# Fitting a minibinder to a DUF4376 protein

The binder covers a mostly helical surface of the Escherichia coli DUF4376 domain-containing protein, where charged and nonpolar side chains lie beside a few loop residues. All structures and binding effects here are predicted rather than measured, and may be mistaken.

Target sequence: TGEKLVITGPGPLPSSVTTEPPGTSADVYRDGQWVTDLSAARGIKNGEINDWRNRMENAGYIMEYNGRKWDYGKATQDRLEPSVTAARAGKLPAEFFWTDAENNDVPMSADELIALSEAVGEAMFKKGLEIHIRQREMKKELAGMDNAGEIMKFTPGWKTT

Starting minibinder, 75 residues: MQEYWFKNNLDLIFLLLMNAVQDELDEVMDKVYKKMEDKGFSGSDEWKAEKVYRKLKKKIFKKLKKEYKEYLKKI

Modelled complex:
Amino acid sequence: TGEKLVITGPGPLPSSVTTEPPGTSADVYRDGQWVTDLSAARGIKNGEINDWRNRMENAGYIMEYNGRKWDYGKATQDRLEPSVTAARAGKLPAEFFWTDAENNDVPMSADELIALSEAVGEAMFKKGLEIHIRQREMKKELAGMDNAGEIMKFTPGWKTT
Amino acid sequence: MQEYWFKNNLDLIFLLLMNAVQDELDEVMDKVYKKMEDKGFSGSDEWKAEKVYRKLKKKIFKKLKKEYKEYLKKI
Repeated sequence: TGEKLVITGPGPLPSSVTTEPPGTSADVYRDGQWVTDLSAARGIKNGEINDWRNRMENAGYIMEYNGRKWDYGKATQDRLEPSVTAARAGKLPAEFFWTDAENNDVPMSADELIALSEAVGEAMFKKGLEIHIRQREMKKELAGMDNAGEIMKFTPGWKTT
Repeated sequence: MQEYWFKNNLDLIFLLLMNAVQDELDEVMDKVYKKMEDKGFSGSDEWKAEKVYRKLKKKIFKKLKKEYKEYLKKI
């Protein structure tokens, strides 16, 4: 009796291929059973790291500025931008305010809003860089794993200390 | 089933391609940001560039995934 051939690349599958679905998307068919392929497992987890980055890029954060806590993030930037545009044009409404992270309505001049906007932009870029660096770290960590169980248990996230 | 094995291998190839494309695009943008810093642009200016980059990247990958799905339907 000959050994079954396991095909790990593109091309037609041997006639002995099972009708049983794989247990995970990292499984390849080998010796009559599905087993986890290391390369596929690393690929799947790399995709999860990319998904984590997308989630962090869309998350909300808090920064400190001028003795107050302020929300920042993509959604906050999108809400802030029209008022900053008005401020730069000299058209900010009288008695304008912006709400801090503790739900206090803070009166703002045009110059103060522009300055806050610049601080938020700096925080956004800095956070984006942190996310990018962490993504690189996780991809390096994953590439160094050679155990399928360890790889499939890997969970993207910020570094804990 | 042959379609599970074949599809898993194509899905893996596509996943590896998408990861490689993202890594290359990020490297290009790292060079852009370095040039901006050398010319005296602020972190706020870099954030404006990053916003454009994220929007473009999202469109590129959405289109790549759509084209891959259409390809799978034809085979």

Each trial makes substitutions in the reference, meaning the best binder so far. The first reference is the starting design, which has no reliable placement on the target.

## The binder's two helices

Does Met18Arg + Tyr33Phe undermine the reference?

Prediction: Yes, it undermines it. The binder cannot be placed reliably before or after these helix 1 substitutions, so contacts offer no explanation.

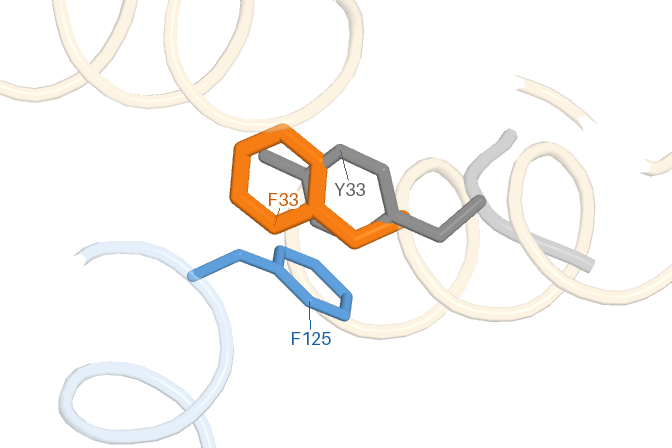
Tyr33Phe near target Phe125, with the old side chain gray, the new one orange and target residues blue. Throughout, dashed lines are the polar contacts of just the one model drawn; the text goes by what most predictions agree on, which may be fewer bonds.

What happens to binding when the binder carries Asn8Arg + Leu12Phe + Arg54Tyr?

Prediction: Binding probably improves, and this becomes the reference. A defined pose emerges: binder Arg8 hydrogen-bonds to the backbone of target Ser25 and Asp27, while binder Phe12 rests on target Ala40. On helix 2, binder Tyr54 lies against target Glu57 and Lys74. Arginine's reach and the broad rings may together anchor the binder.

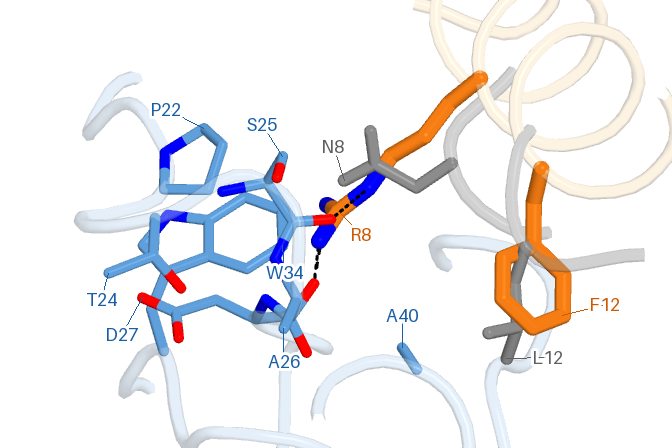
Asn8Arg and Leu12Phe near target Ser25, Asp27 and Ala40.

Does Glu27Asp + Trp47Arg represent an improvement?

Prediction: No, a regression. The pose becomes uncertain. In the reference, binder Glu27 makes no lasting contact, whereas Trp47 on helix 2 meets target Lys74, Gln77 and Met124. Either substitution, or their combination, could be responsible.

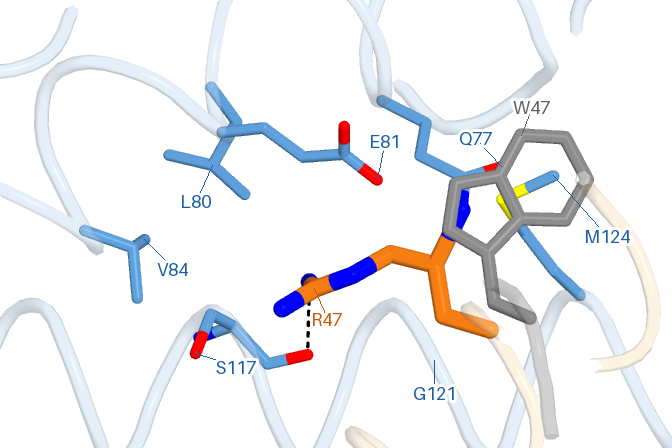
Trp47Arg near target Gln77, Glu81 and Met124.

True or false: Leu15Lys + Asn19Tyr binds less tightly than the reference.

Prediction: True, far less tightly. Binder Leu15 normally covers target Gly43 and Ile44, and binder Asn19 hydrogen-bonds to that glycine's backbone. The variant has no clear placement, perhaps because charge and bulk fit poorly so near the target's backbone.

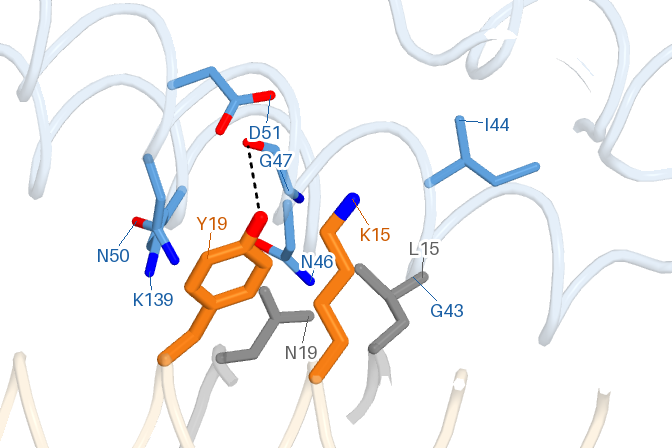
Leu15Lys and Asn19Tyr near target Gly43, Ile44 and Asn50.

Does Leu16Gln + Met18Arg + Trp47Arg undermine what the reference does well?

Prediction: No, it builds on it greatly and becomes the reference. Binder Arg18 forms a salt bridge with target Asp51, where methionine had no steady partner. Binder position 16 grazes target Ser39 instead of Gly43, and binder Arg47 trades tryptophan's packing for faint contact with target Ser117, Glu118 and Gly121. The pose shifts, and binder Tyr53 gains a hydrogen bond to target Arg53. Both arginines appeared in earlier losses, so their value may depend on context.

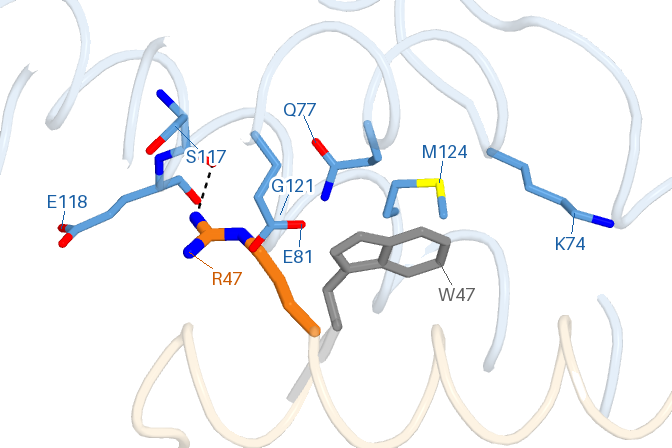
Trp47Arg near target Gln77, Glu118 and Gly121.

## Along helix 1 and across to helix 2

What happens to binding with Arg8Lys + Asp23Ser + Glu50Leu?

Prediction: Binding probably deteriorates sharply. Binder Lys8 lacks arginine's backbone hydrogen bonds, and binder Ser23 reduces a salt bridge with target Lys139 to a hydrogen bond. Binder position 50 still meets target Phe125, making the polar losses the likelier cause.

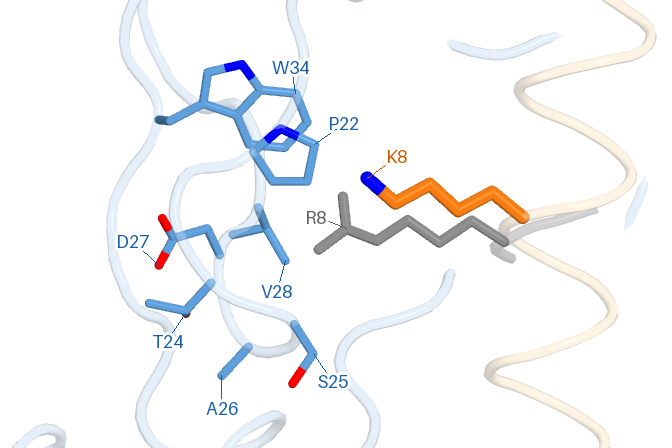
Arg8Lys near target Ser25, Asp27 and Trp34.

Is Phe12Trp + Asp26Thr + Tyr53His an improvement?

Prediction: No, a large regression. No dependable pose remains. In the reference, binder Asp26 pairs with target Arg53 and hydrogen-bonds to target Gln135, while binder Tyr53 bonds to target Arg53 and Glu57. Disrupting this network may hurt, as may enlarging the ring over target Ala40.

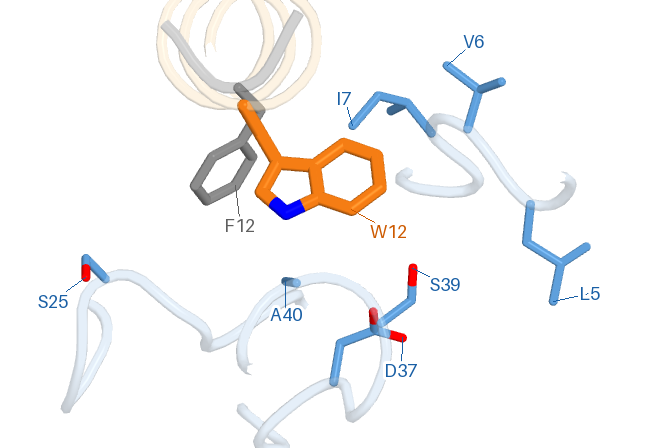
Phe12Trp near target Ile7, Ser39 and Ala40.

True or false: Asp11Asn + Tyr33Phe weakens binding.

Prediction: True, severely. The placement becomes unclear. Binder Asp11 has no steady partner in the reference, but binder Tyr33 lies on target Phe125, Gly128 and Leu129. Its hydroxyl may matter, although these contacts do not show why.

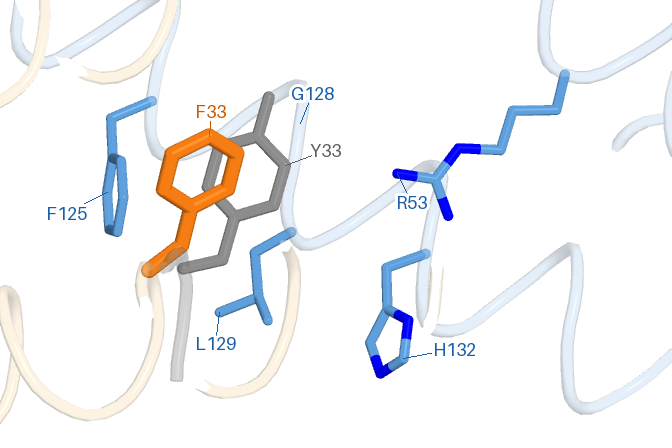
Tyr33Phe near target Phe125, Leu129 and His132.

Does Arg8Lys + Leu15Pro undermine the reference?

Prediction: Yes, badly. Both positions disengage, the pose moves, and binder Asn19 loses its bond to target Gly43. Proline may distort helix 1, and new contacts elsewhere apparently cannot compensate.

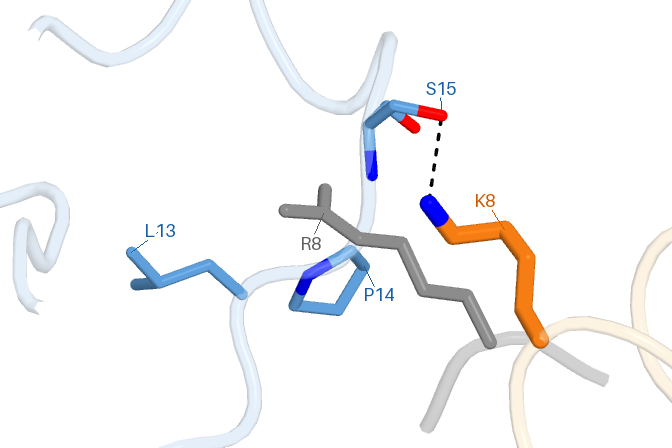
Arg8Lys near target Leu13, Pro14 and Ser15, with the old binder laid onto the new pose.

What happens to binding with Gln2Thr + Asp23Tyr + Glu50Met?

Prediction: It probably falls steeply. The pose is unresolved. Binder Gln2 has no stable contact to lose, so likelier causes are removing the charge facing target Lys139 or altering the side chain against target Phe125.

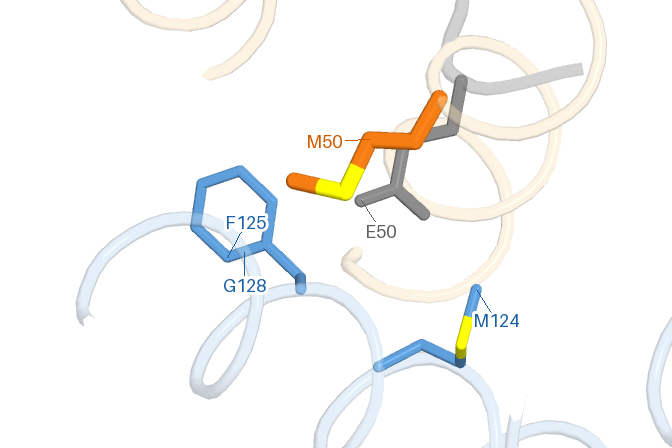
Glu50Met near target Met124, Phe125 and Gly128, with the variant laid onto the earlier pose.

## The binder's loop and its flanking helices

Does Phe41Ile + Arg47Leu represent an improvement?

Prediction: No, a major regression. Binder loop position 41 exchanges target Phe125 for Glu122, binder Leu47 settles on target Gly121, and binder Tyr53 loses its bond to target Glu57. The missing contact between aromatic rings may contribute.

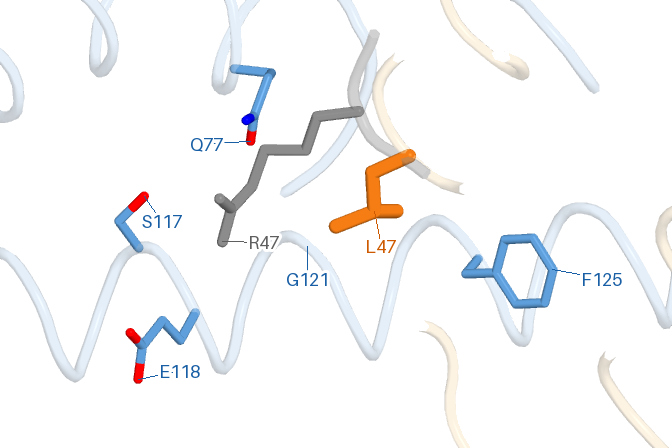
Arg47Leu near target Glu118, Gly121 and Phe125.

True or false: Asn19Asp + Phe41Glu + Glu50Trp binds less tightly than the reference.

Prediction: True, much less tightly. No trustworthy placement emerges. Aspartate cannot donate asparagine's hydrogen bond to target Gly43, and the other substitutions both alter residues touching target Phe125. Any of these could matter.

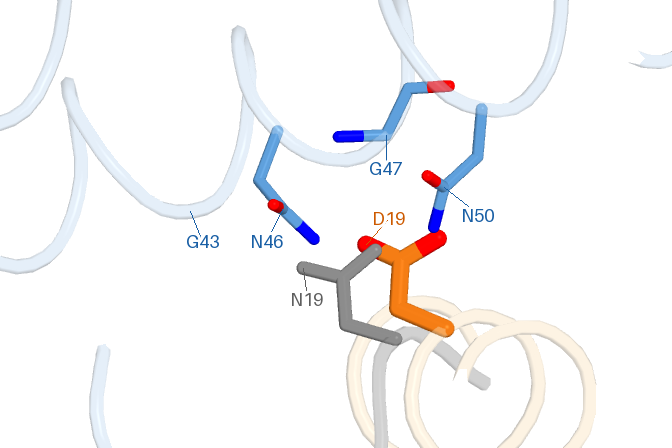
Asn19Asp near target Gly43, Asn46 and Asn50.

Does Trp5Tyr + Tyr33Leu + Glu37Lys undermine the reference?

Prediction: Yes, substantially. The pose becomes doubtful. In the reference, binder Trp5 nestles against target Leu5, Ile7 and Trp34, while binder Tyr33 and Glu37 share target Leu129. Smaller side chains at binder positions 5 and 33 plausibly cover less nonpolar surface, though the charge reversal could also contribute.

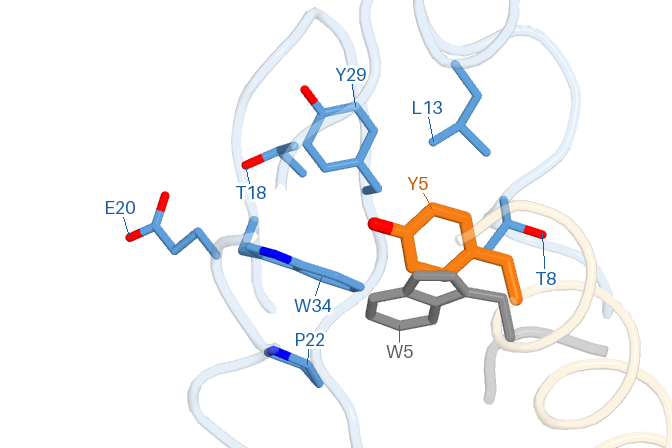
Trp5Tyr near target Pro22, Tyr29 and Trp34.

## Charged partners on the target

What happens to binding with Arg8Gln + Arg18Glu + Glu50Tyr?

Prediction: It probably deteriorates greatly. Binder positions 8 and 18 lose their partners as the pose rearranges, while binder Tyr50 stays on target Phe125. Target Asp51 would be expected to repel glutamate where it attracted arginine.

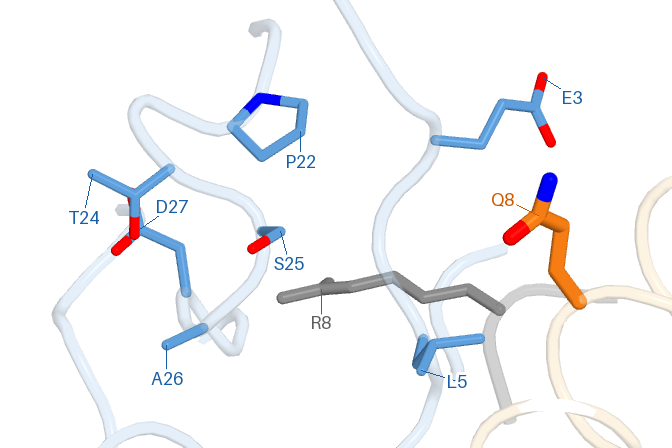
Arg8Gln near target Ser25, Ala26 and Asp27.

Is Gln16Met + Asp30Asn + Glu50Lys an improvement?

Prediction: No, a steep regression. The variant cannot be placed with confidence. Binder Asp30 ordinarily forms a salt bridge with target Arg53 and a hydrogen bond with target His132. Neutralizing it may be costly, but the trial does not isolate that effect.

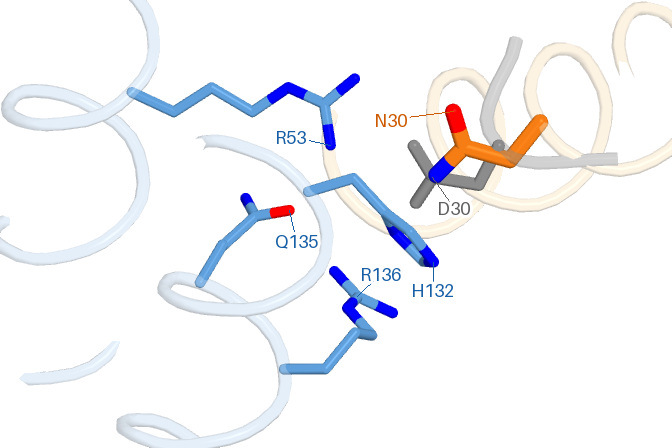
Asp30Asn near target Arg53 and His132, with the variant laid onto the earlier pose.

## Around target Phe125

True or false: Leu15His + Phe41Met + Lys51Asn weakens binding.

Prediction: True, by a wide margin. In a shifted pose, binder His15 leaves target Gly43 and Ile44, binder Met41 only brushes target Phe125, and binder Asn51 lacks lysine's salt bridge to target Glu81. These losses may add up.

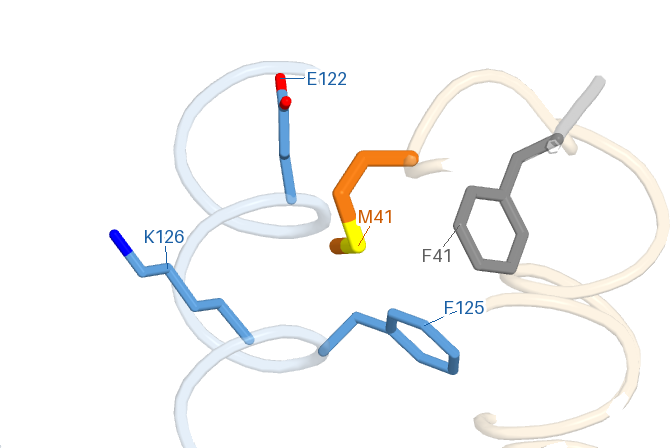
Phe41Met near target Glu122, Phe125 and Lys126, with the old binder laid onto the new pose.

Does Asp23Trp + Glu37Trp + Glu50Phe undermine the reference?

Prediction: Yes, heavily. Rings replace acids that meet target Lys139, Leu129 and Phe125 respectively, and the pose loses definition. Crowding or the missing salt bridge could explain it.

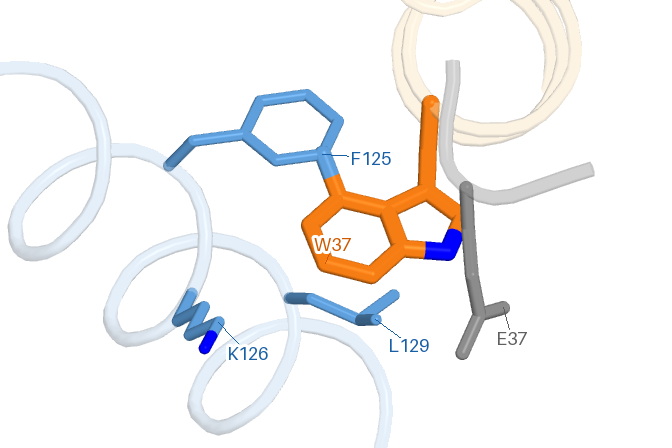
Glu37Trp near target Phe125, Lys126 and Leu129.

What happens to binding with Leu15Asn + Glu46Arg?

Prediction: It probably worsens drastically. The placement is uncertain. Polar asparagine seems a poor replacement for leucine against target Ile44, although changing binder Glu46, which leans on target Phe125, may also count.

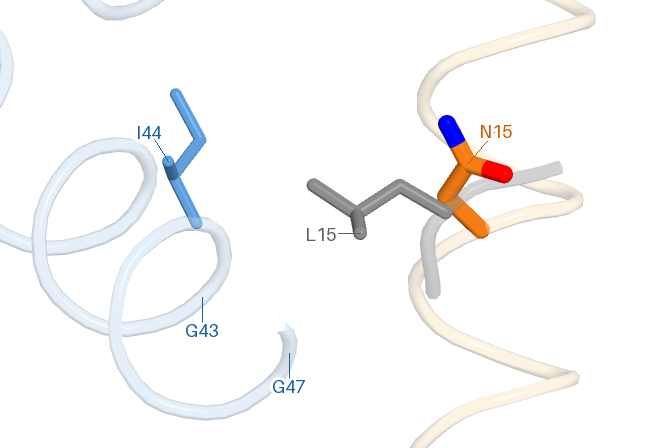
Leu15Asn near target Gly43, Ile44 and Gly47.

Does Asp11Asn + Glu46Phe represent an improvement?

Prediction: Yes, an improvement, and both substitutions are kept. Binder Phe46 reaches target Met124 as well as Phe125, while binder position 11 stays disengaged. Elsewhere, binder Tyr33 gains target His132, binder Phe41 gains target Gly121, and binder Arg47 forms a salt bridge with target Asp78. Matching a ring to a nonpolar patch is the likelier explanation, though Glu46Phe is never tested alone.

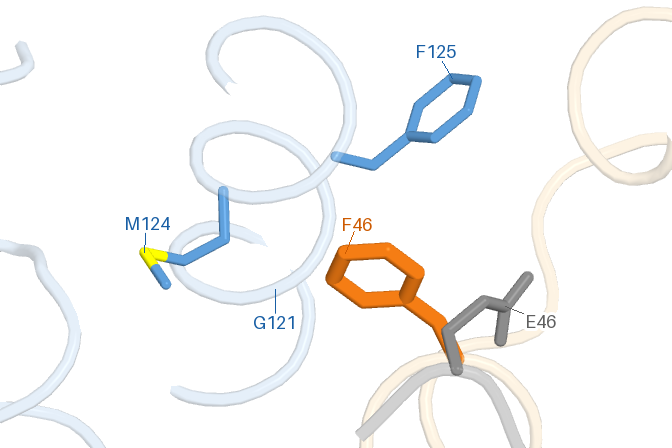
Glu46Phe near target Gly121, Met124 and Phe125.

## The whole interface

The best design carries Asn8Arg + Asp11Asn + Leu12Phe + Leu16Gln + Met18Arg + Glu46Phe + Trp47Arg + Arg54Tyr and is predicted to bind far better than the start.

Final sequence: MQEYWFKRNLNFIFLQLRNAVQDELDEVMDKVYKKMEDKGFSGSDFRKAEKVYYKLKKKIFKKLKKEYKEYLKKI

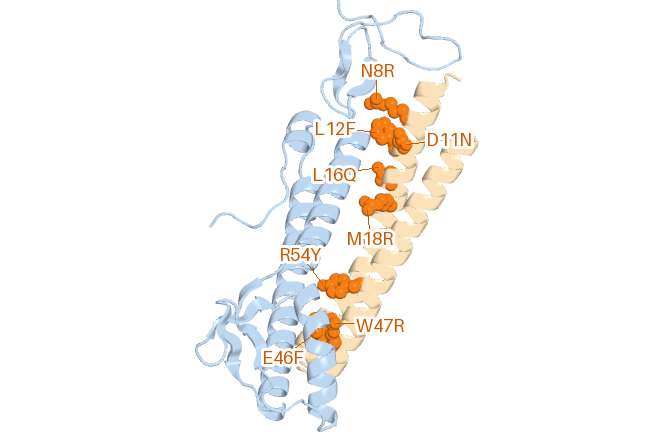
The final complex, with the target pale blue, the binder pale orange and side chains that differ from the start as orange spheres.

Because substitutions come in groups, preferences at single positions are inferences. The predictions favor aromatic binder residues Tyr33, Phe41 and Phe46 around target Phe125, and nonpolar binder Phe12 and Leu15 over target Ala40, Gly43 and Ile44. Binder Trp5 and Tyr54 add further packing.

They also favor hydrogen-bond donors, binder Arg8 and Asn19, facing the target's backbone, and complementary charges elsewhere. Binder Arg18 meets target Asp51, binder Asp23 meets target Lys139, and binder Arg47 and Lys51 face the acidic patch of target Asp78 and Glu81. Binder Asp26 and Asp30, joined by Tyr53, hold target Arg53.

The predictions discourage polar residues or proline at binder position 15, shorter replacements for Arg8, removal of paired charges, and replacement of Tyr33 or Phe41. Binder Glu50 also seems best left alone: every variant that changes it fares far worse, though always alongside other substitutions.